# Mutating a minibinder against a putative NUDIX hydrolase

The starting design, a helical minibinder of 67 residues, rests its first and fourth helices on a putative NUDIX hydrolase from Nitrososphaeria. Nothing here is measured; structures and outcomes alike are computational predictions.

Target sequence: MKDKDHQLQPLNRVTAICNNSHNEILFLRIQEPEKRETLCLPGDLVRYGELIEETLRQSILRQTTLCVEPIDILGIYSNFDSLNGTHIIESVFVCIITNYPEKGLQLGSNQYVWMNREQIDENMTGINVFKIVKDYYSWRNQKSTYWNTKI

Starting binder: MTPEEQFLEGSMHTLGFTAEERAAQRAEARRTGEPLSDVILRHGEAEGKHVVNLRRIFREKAEAAAQ

Computed backbone of the complex, before any changes:
């Protein structure tokens, strides 16, 4: 028996869909040298001992200065990259921004972008994020979900 | 708008209520004295919208405010 087999566990991520009154989704821009700009959803790896909503609130505040409130869970996604052996379980929440500045966002407009449905492209987001976005728009057909992490 | 007002407005928008419907719900709450959160949930249920988690969140916020 190898100790590695006892230590292999999926990483846990928590991620937000933040919507606005124009039916746009907030993305973060990821700049990498010599690569296309990639769009990702705000989120982070869950910190040990925290409720996943708390990790989400704190991480988005740090990343964007925005305060968000999760109001629903979209779904749980499990992705395994066989090339590097990385397994990520990702909990995706639908969130409302509660401190939207009256004069608009002043934070690095190059770091954040609002994208409507027609602007969002798999080449920009990659396949996993694009699937989440497609599921979000399908979710608006009122499928029920249950979420309660409070002890 | 206050954070609470933004939260309630955002909740109505996310449930898919139009600007006219949201204004009507705000007016109903003022006219009846009912909390806007209750008005939102009632209209959401009546239209078959997904409100189970939002109901819990509204309840938890109300309980926290009472303590």

Binder residues Phe7, Thr14, Leu54 and Ile57 gather around target Ile71, on a strand. Binder His50 and Asn53 hydrogen-bond to target Asp72, and binder Lys61 forms a salt bridge with target Glu69. Binder Gln6 and His13 reach the target's loops at Tyr100 and Asn20, respectively.

Each design is made from, and compared with, the best one so far, called the template.

## p.Pro3Leu/p.Ile57Val/p.Glu60Arg

Binder Pro3, in helix 1, grazes target Thr98. In helix 4, Ile57 rests on target Ile71, while Glu60 has no lasting partner. When these mutations are modeled, the complex is greatly destabilized, and the template stays. No reliable pose emerges. Valine may cover Ile71 less well, but the three effects cannot be separated.

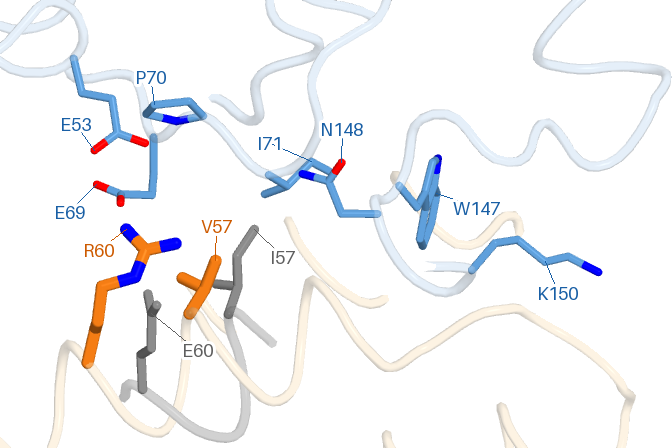
Mutations p.Ile57Val/p.Glu60Arg near target Glu69, Pro70 and Ile71, with old side chains gray, new ones orange and target residues blue. Dashes in these pictures mark polar contacts in a single prediction; some don't hold up in repeat predictions, and the text doesn't count them.

## p.His50Lys

Binder His50, in a loop, hydrogen-bonds to target Asp72. According to the prediction, lysine makes the binder worse at holding the target, so histidine stays. Lys50 lies against target Trp139, Gln142 and Ser144 instead of pairing with Asp72, and binder Lys61 loses its salt bridge. The long, flexible side chain apparently fails to replace histidine's hydrogen bond, despite its complementary charge.

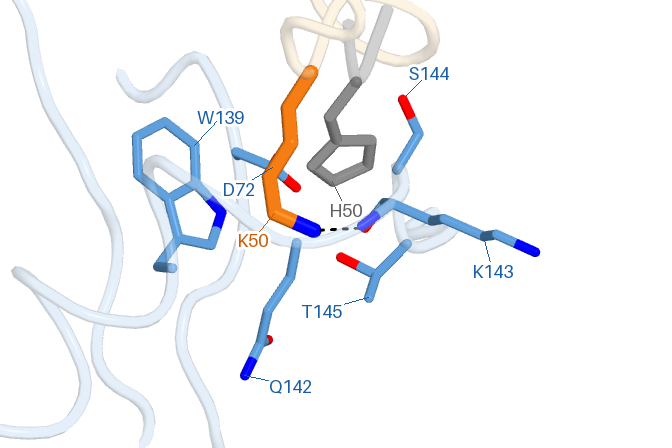
Mutation p.His50Lys with target Asp72, Trp139, Gln142 and Ser144.

## p.Phe7Asp

Binder Phe7, in helix 1, lies across target Glu69, Ile71, Ile96 and Thr98. All told, the aspartate variant is predicted to bind far more weakly and is dropped. Its placement is uncertain. Aspartate is probably too short to cover this patch or to hold its charge clear of it.

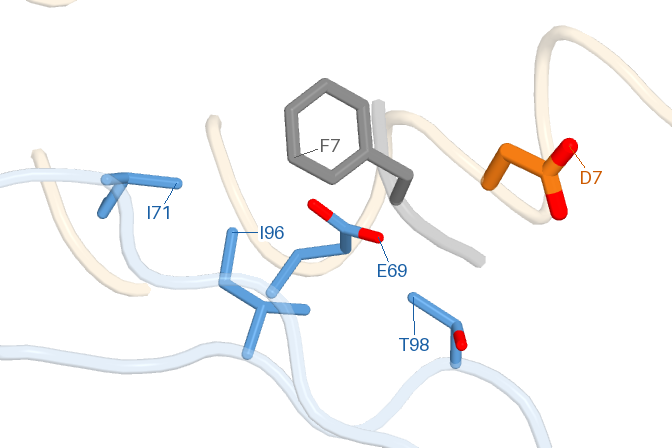
Mutation p.Phe7Asp, laid onto the template's pose, with target Glu69, Ile71, Ile96 and Thr98.

## p.Ser11Thr

Binder Ser11, in helix 1, just brushes target Ile96. When threonine is modeled, the complex is greatly stabilized, and this design becomes the template. Thr11 lightly touches target Ile71 and Ile96. Binder Thr14 now rests on Ile96 too, and binder His50 hydrogen-bonds to the backbone of target Trp139. The added methyl may seat the helix better on the isoleucines, though such light contact hardly explains so large a gain.

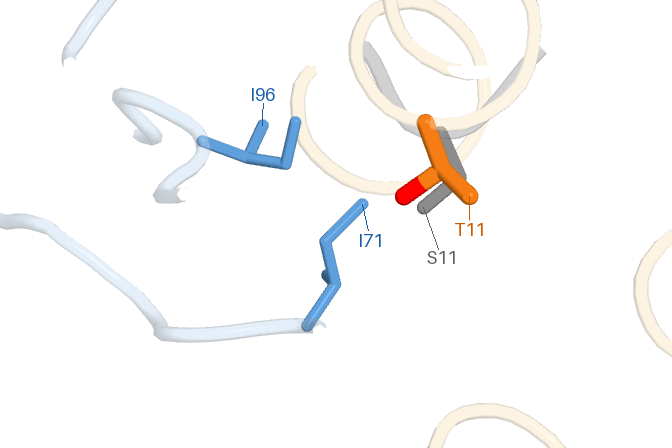
Mutation p.Ser11Thr with target Ile71 and Ile96.

## p.Leu54Ile

Binder Leu54, in helix 4, rests on target Ile71. According to the prediction, isoleucine makes the binder much worse at holding the target, and leucine stays. Ile54 still meets Ile71, but binder Phe7 loses that contact, His13 its hydrogen bond to target Asn23, and Lys61 its salt bridge. Branching closer to the backbone probably disturbs the surrounding fit, even at equal size.

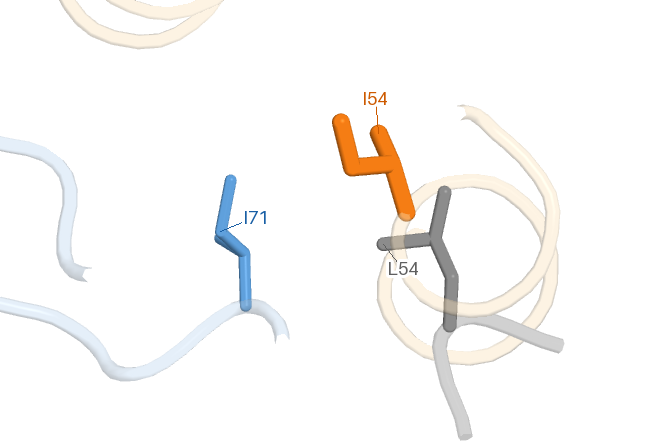
Mutation p.Leu54Ile with target Ile71.

## p.Gly10Trp

Binder Gly10, in helix 1, makes only glancing contact with target Ile96. All told, the tryptophan variant is predicted to bind more weakly and is set aside. The ring reaches target Asn20, Ser21, Ile97, Tyr100 and Trp114, but the binder shifts, and its Gln6 loses contact with target Thr98 and the Tyr100 backbone. Making room for the ring seems to cost more than the new contacts return.

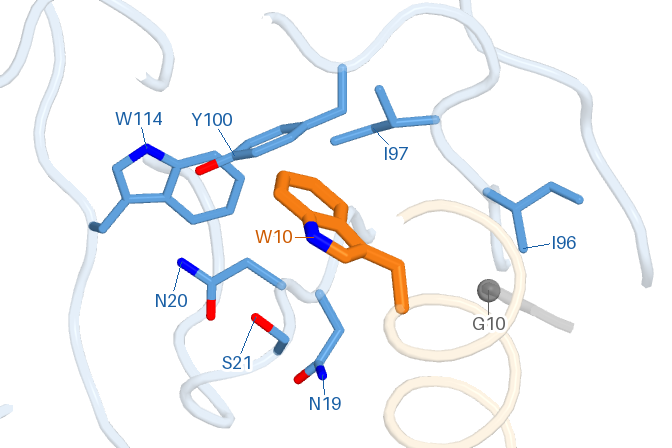
Mutation p.Gly10Trp with target Asn20, Ser21, Ile97, Tyr100 and Trp114.

## p.Gln6Asn

Binder Gln6, in helix 1, lies against target Thr98 and Asn99 and hydrogen-bonds to the Tyr100 backbone. When asparagine is modeled, the complex is essentially unaffected, and the template stays. Asn6 bonds to the backbone of target Thr98 instead, suggesting that either amide can find a partner on this loop.

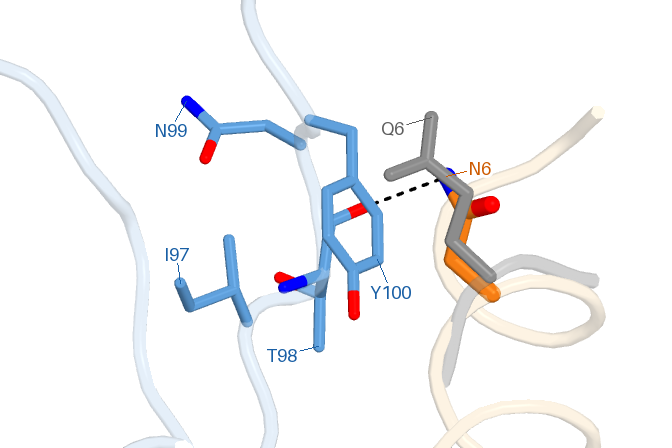
Mutation p.Gln6Asn with target Thr98, Asn99 and Tyr100.

## p.Phe7Glu

Binder Phe7 still covers target Glu69, Ile71, Ile96 and Thr98. According to the prediction, glutamate makes the binder better at holding the target, and this design becomes the template. The binder repositions, with Glu7 against target Thr98 and Tyr100. Binder Glu9 gains contact with target Ser21, and binder Asn53 bonds to the backbone of target Ile71, although Gln6 loses its bond to the Tyr100 backbone. Longer than aspartate, glutamate may pack its methylenes while leaving its charge exposed. The earlier aspartate design also lacked Thr11, however, so the comparison is imperfect.

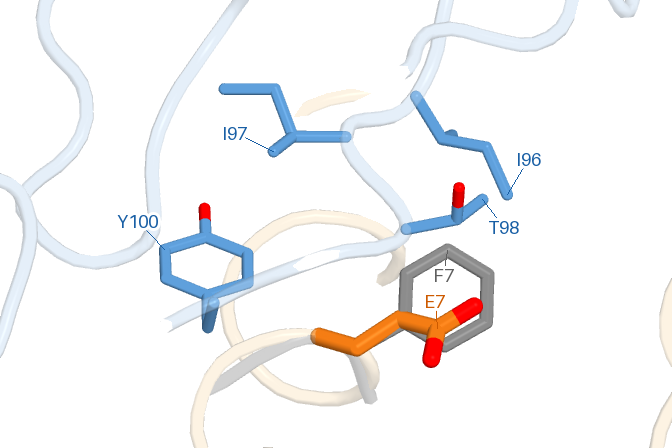
Mutation p.Phe7Glu, with the old binder laid onto the new pose, beside target Ile96, Thr98 and Tyr100.

## p.Gly10Asn/p.Glu47Asp/p.Asn53Ser

Binder Gly10 now skims target Asn19, Asn20, Ser21 and Tyr100, and Glu47, in helix 3, grazes target Lys143. Binder Asn53, in helix 4, lies against target Ile71 and bonds to its backbone. All told, this variant is predicted to bind far more weakly and is dropped. It has no dependable pose. Crowding at position 10 and lost reach at 53 are both plausible, but neither is isolated.

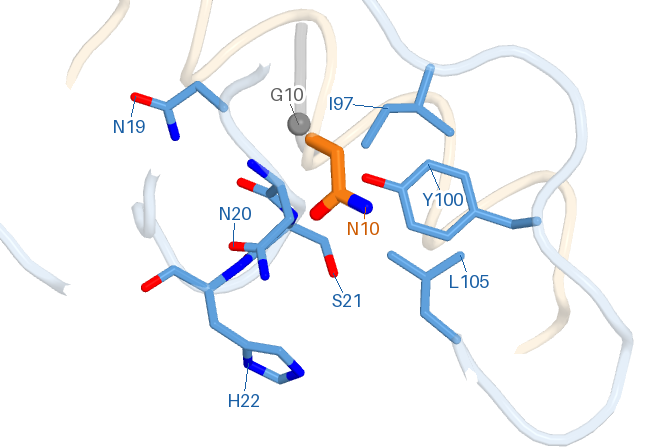
Mutation p.Gly10Asn, laid onto the template's pose, with target Asn19, Asn20, Ser21 and Tyr100.

## p.Gly16Tyr

Binder Gly16, in a loop, lightly touches target Arg140. When tyrosine is modeled, the complex is greatly destabilized, so glycine stays. No convincing arrangement is found. The loop may need backbone angles that favor glycine, or may lack room for a ring.

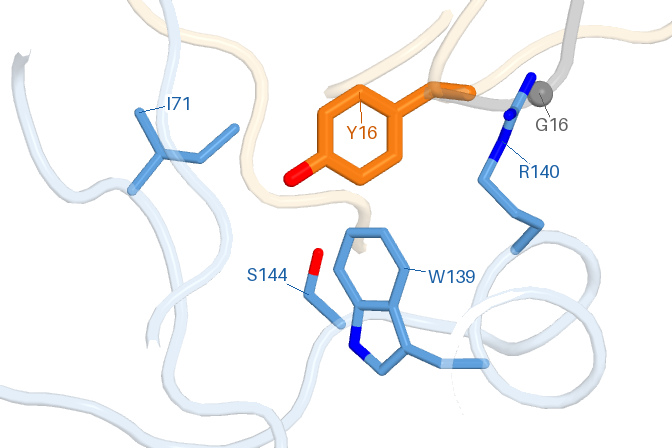
Mutation p.Gly16Tyr with target Trp139, Arg140 and Ser144.

## p.Gln6Asn/p.Glu7Gln/p.Gly48Ala

Binder Gln6 rests on target Tyr100, Glu7 meets target Thr98 and Tyr100, and Gly48, in a loop, brushes target Lys143 and Ser144. According to the prediction, these mutations make the binder much worse at holding the target, and none is kept. The pose is unresolved, and so is the cause: p.Gln6Asn was neutral alone, but before the binder shifted.

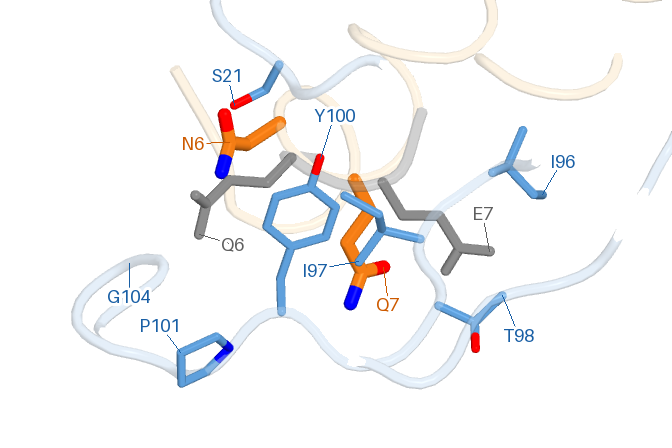
Mutations p.Gln6Asn/p.Glu7Gln, laid onto the template's pose, with target Thr98, Tyr100 and Pro101.

## p.His13Trp

Binder His13, in helix 1, lies against target Ser21 and Asn23 and bonds to the Ser21 backbone, while its own backbone bonds to target Arg140. All told, the tryptophan variant is predicted to bind about as strongly, and the template stays. Trp13 preserves these contacts, and binder Lys49 gains packing against target Trp139 and Arg140. Both rings carry an NH donor, which may explain why they are interchangeable.

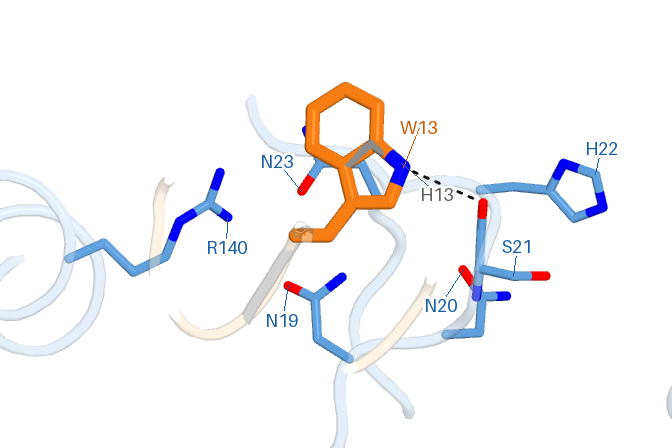
Mutation p.His13Trp with target Ser21, Asn23 and Arg140.

## p.Lys49Pro

Binder Lys49, in a loop, hydrogen-bonds to the backbone of target Arg140. When proline is modeled, the complex is greatly destabilized, and lysine stays. The binder moves, leaving Pro49 only grazing target Ile71 and Asp72. Proline cannot donate a hydrogen bond and restricts the backbone, and both probably matter.

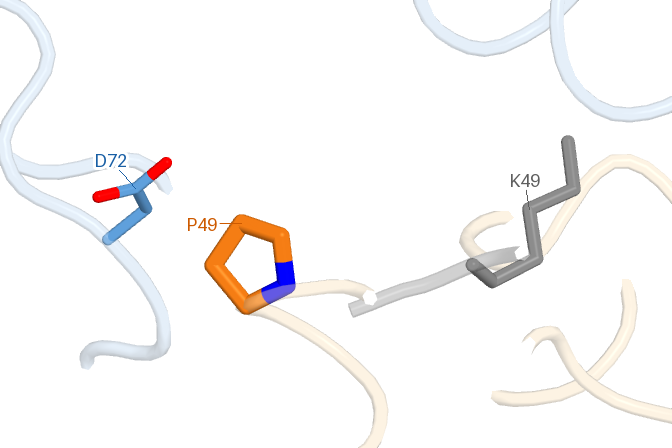
Mutation p.Lys49Pro, with the old binder laid onto the new pose, beside target Asp72.

## p.Asn53Ala

Binder Asn53 touches target Ile71 and hydrogen-bonds to its backbone. According to the prediction, alanine makes the binder much worse at holding the target, so asparagine stays. The variant cannot be placed with confidence. A methyl group cannot bond to the strand, so an anchor is probably lost, as it may have been in the design containing Ser53.

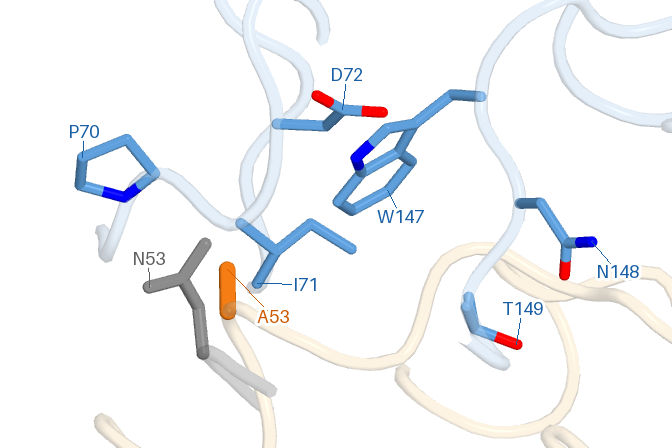
Mutation p.Asn53Ala with target Pro70, Ile71 and Asp72.

## p.Glu7Phe/p.His13Trp/p.Glu47Ser

Binder Glu7 meets target Thr98 and Tyr100, His13 engages target Ser21, Asn23 and Arg140, and Glu47 skims target Lys143. All told, this variant is predicted to bind more strongly and becomes the template. The restored Phe7 covers target Ile96 as well as Thr98 and Tyr100, while Trp13 and Ser47 keep their predecessors' contacts. Binder Thr14 bonds to the backbone of target Asn19, and binder Lys49 settles against target Trp139 and Arg140. Phenylalanine may suit the shifted pose, but no mutation can be credited alone.

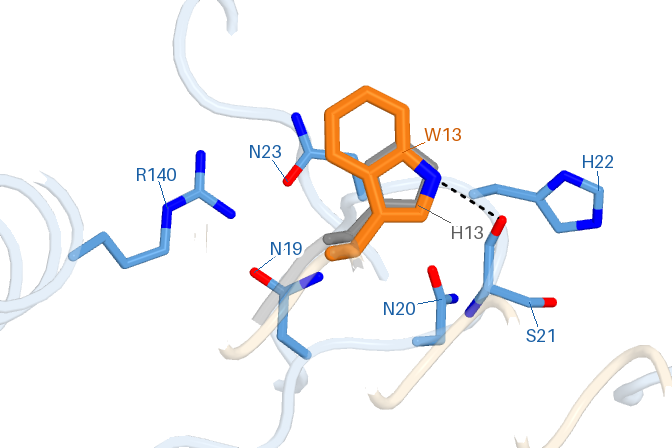
Mutation p.His13Trp in the combined design, with target Ser21, Asn23 and Arg140.

## p.Pro3Lys/p.Thr11Ser/p.Lys49Leu

Binder Pro3 rests on target Tyr100 and Glu102, Thr11 brushes target Ile96, and Lys49 lies along target Trp139 and Arg140, bonding to the latter's backbone. When these mutations are modeled, the complex is greatly destabilized, and the template stays. Lys3 finds no lasting partner, and Ser11 still grazes Ile96. Leu49 meets target Asp72, Trp139 and Lys143 without the hydrogen bond, and binder Asn53 loses its bond to target Ile71. Undoing the earlier threonine gain may contribute, but so may either other mutation.

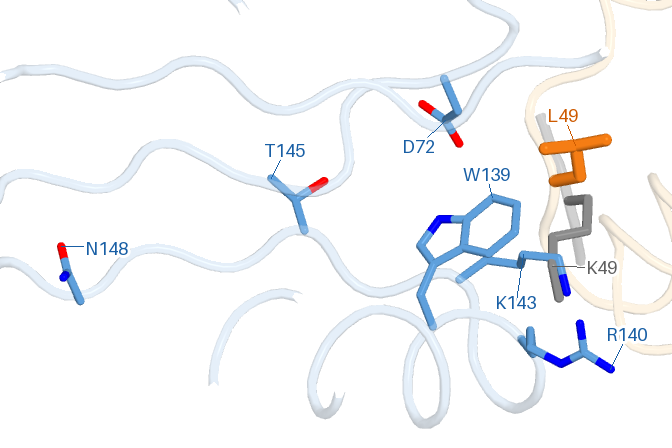
Mutation p.Lys49Leu with target Asp72, Trp139, Arg140 and Lys143.

## What this target wants from a binder

The best design carries p.Ser11Thr/p.His13Trp/p.Glu47Ser, with Phe7 restored. It is predicted to bind far more strongly than the starting design, through a confidently modeled interface.

Final binder: MTPEEQFLEGTMWTLGFTAEERAAQRAEARRTGEPLSDVILRHGEASGKHVVNLRRIFREKAEAAAQ

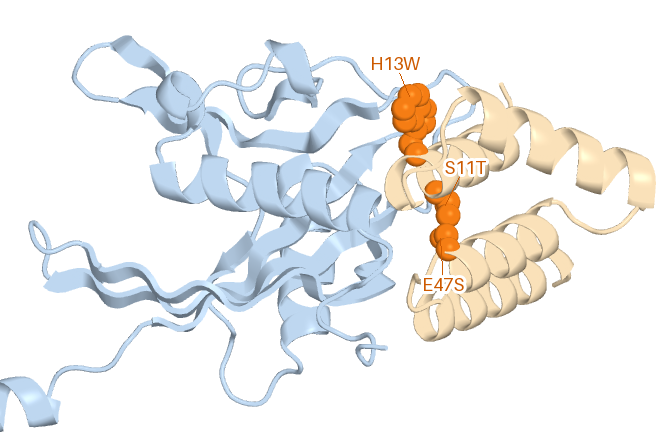
The final complex, with the target pale blue, the binder pale orange and side chains that differ from the start as orange spheres.

The predictions favor close-fitting nonpolar cover for target Ile71 and Ile96, supplied by binder Phe7, Thr14, Leu54 and Ile57. Threonine at binder position 11 gives the largest isolated gain. Position 7 accommodates phenylalanine or glutamate, both long enough to reach target Thr98 and Tyr100, and binder Pro3 and Gln6 also lie against Tyr100.

Around this patch, the predictions favor hydrogen bonds to the target's backbone: from binder Asn53 to Ile71, from Lys49 to Arg140, and from histidine or tryptophan at position 13 to Ser21. Histidine is preferred to lysine at binder position 50.

They disfavor large rings in place of binder Gly10 or Gly16, aspartate at 7, proline at 49, alanine at 53 and isoleucine at 54. Added contacts appear to help only when the rest of the binder stays well seated.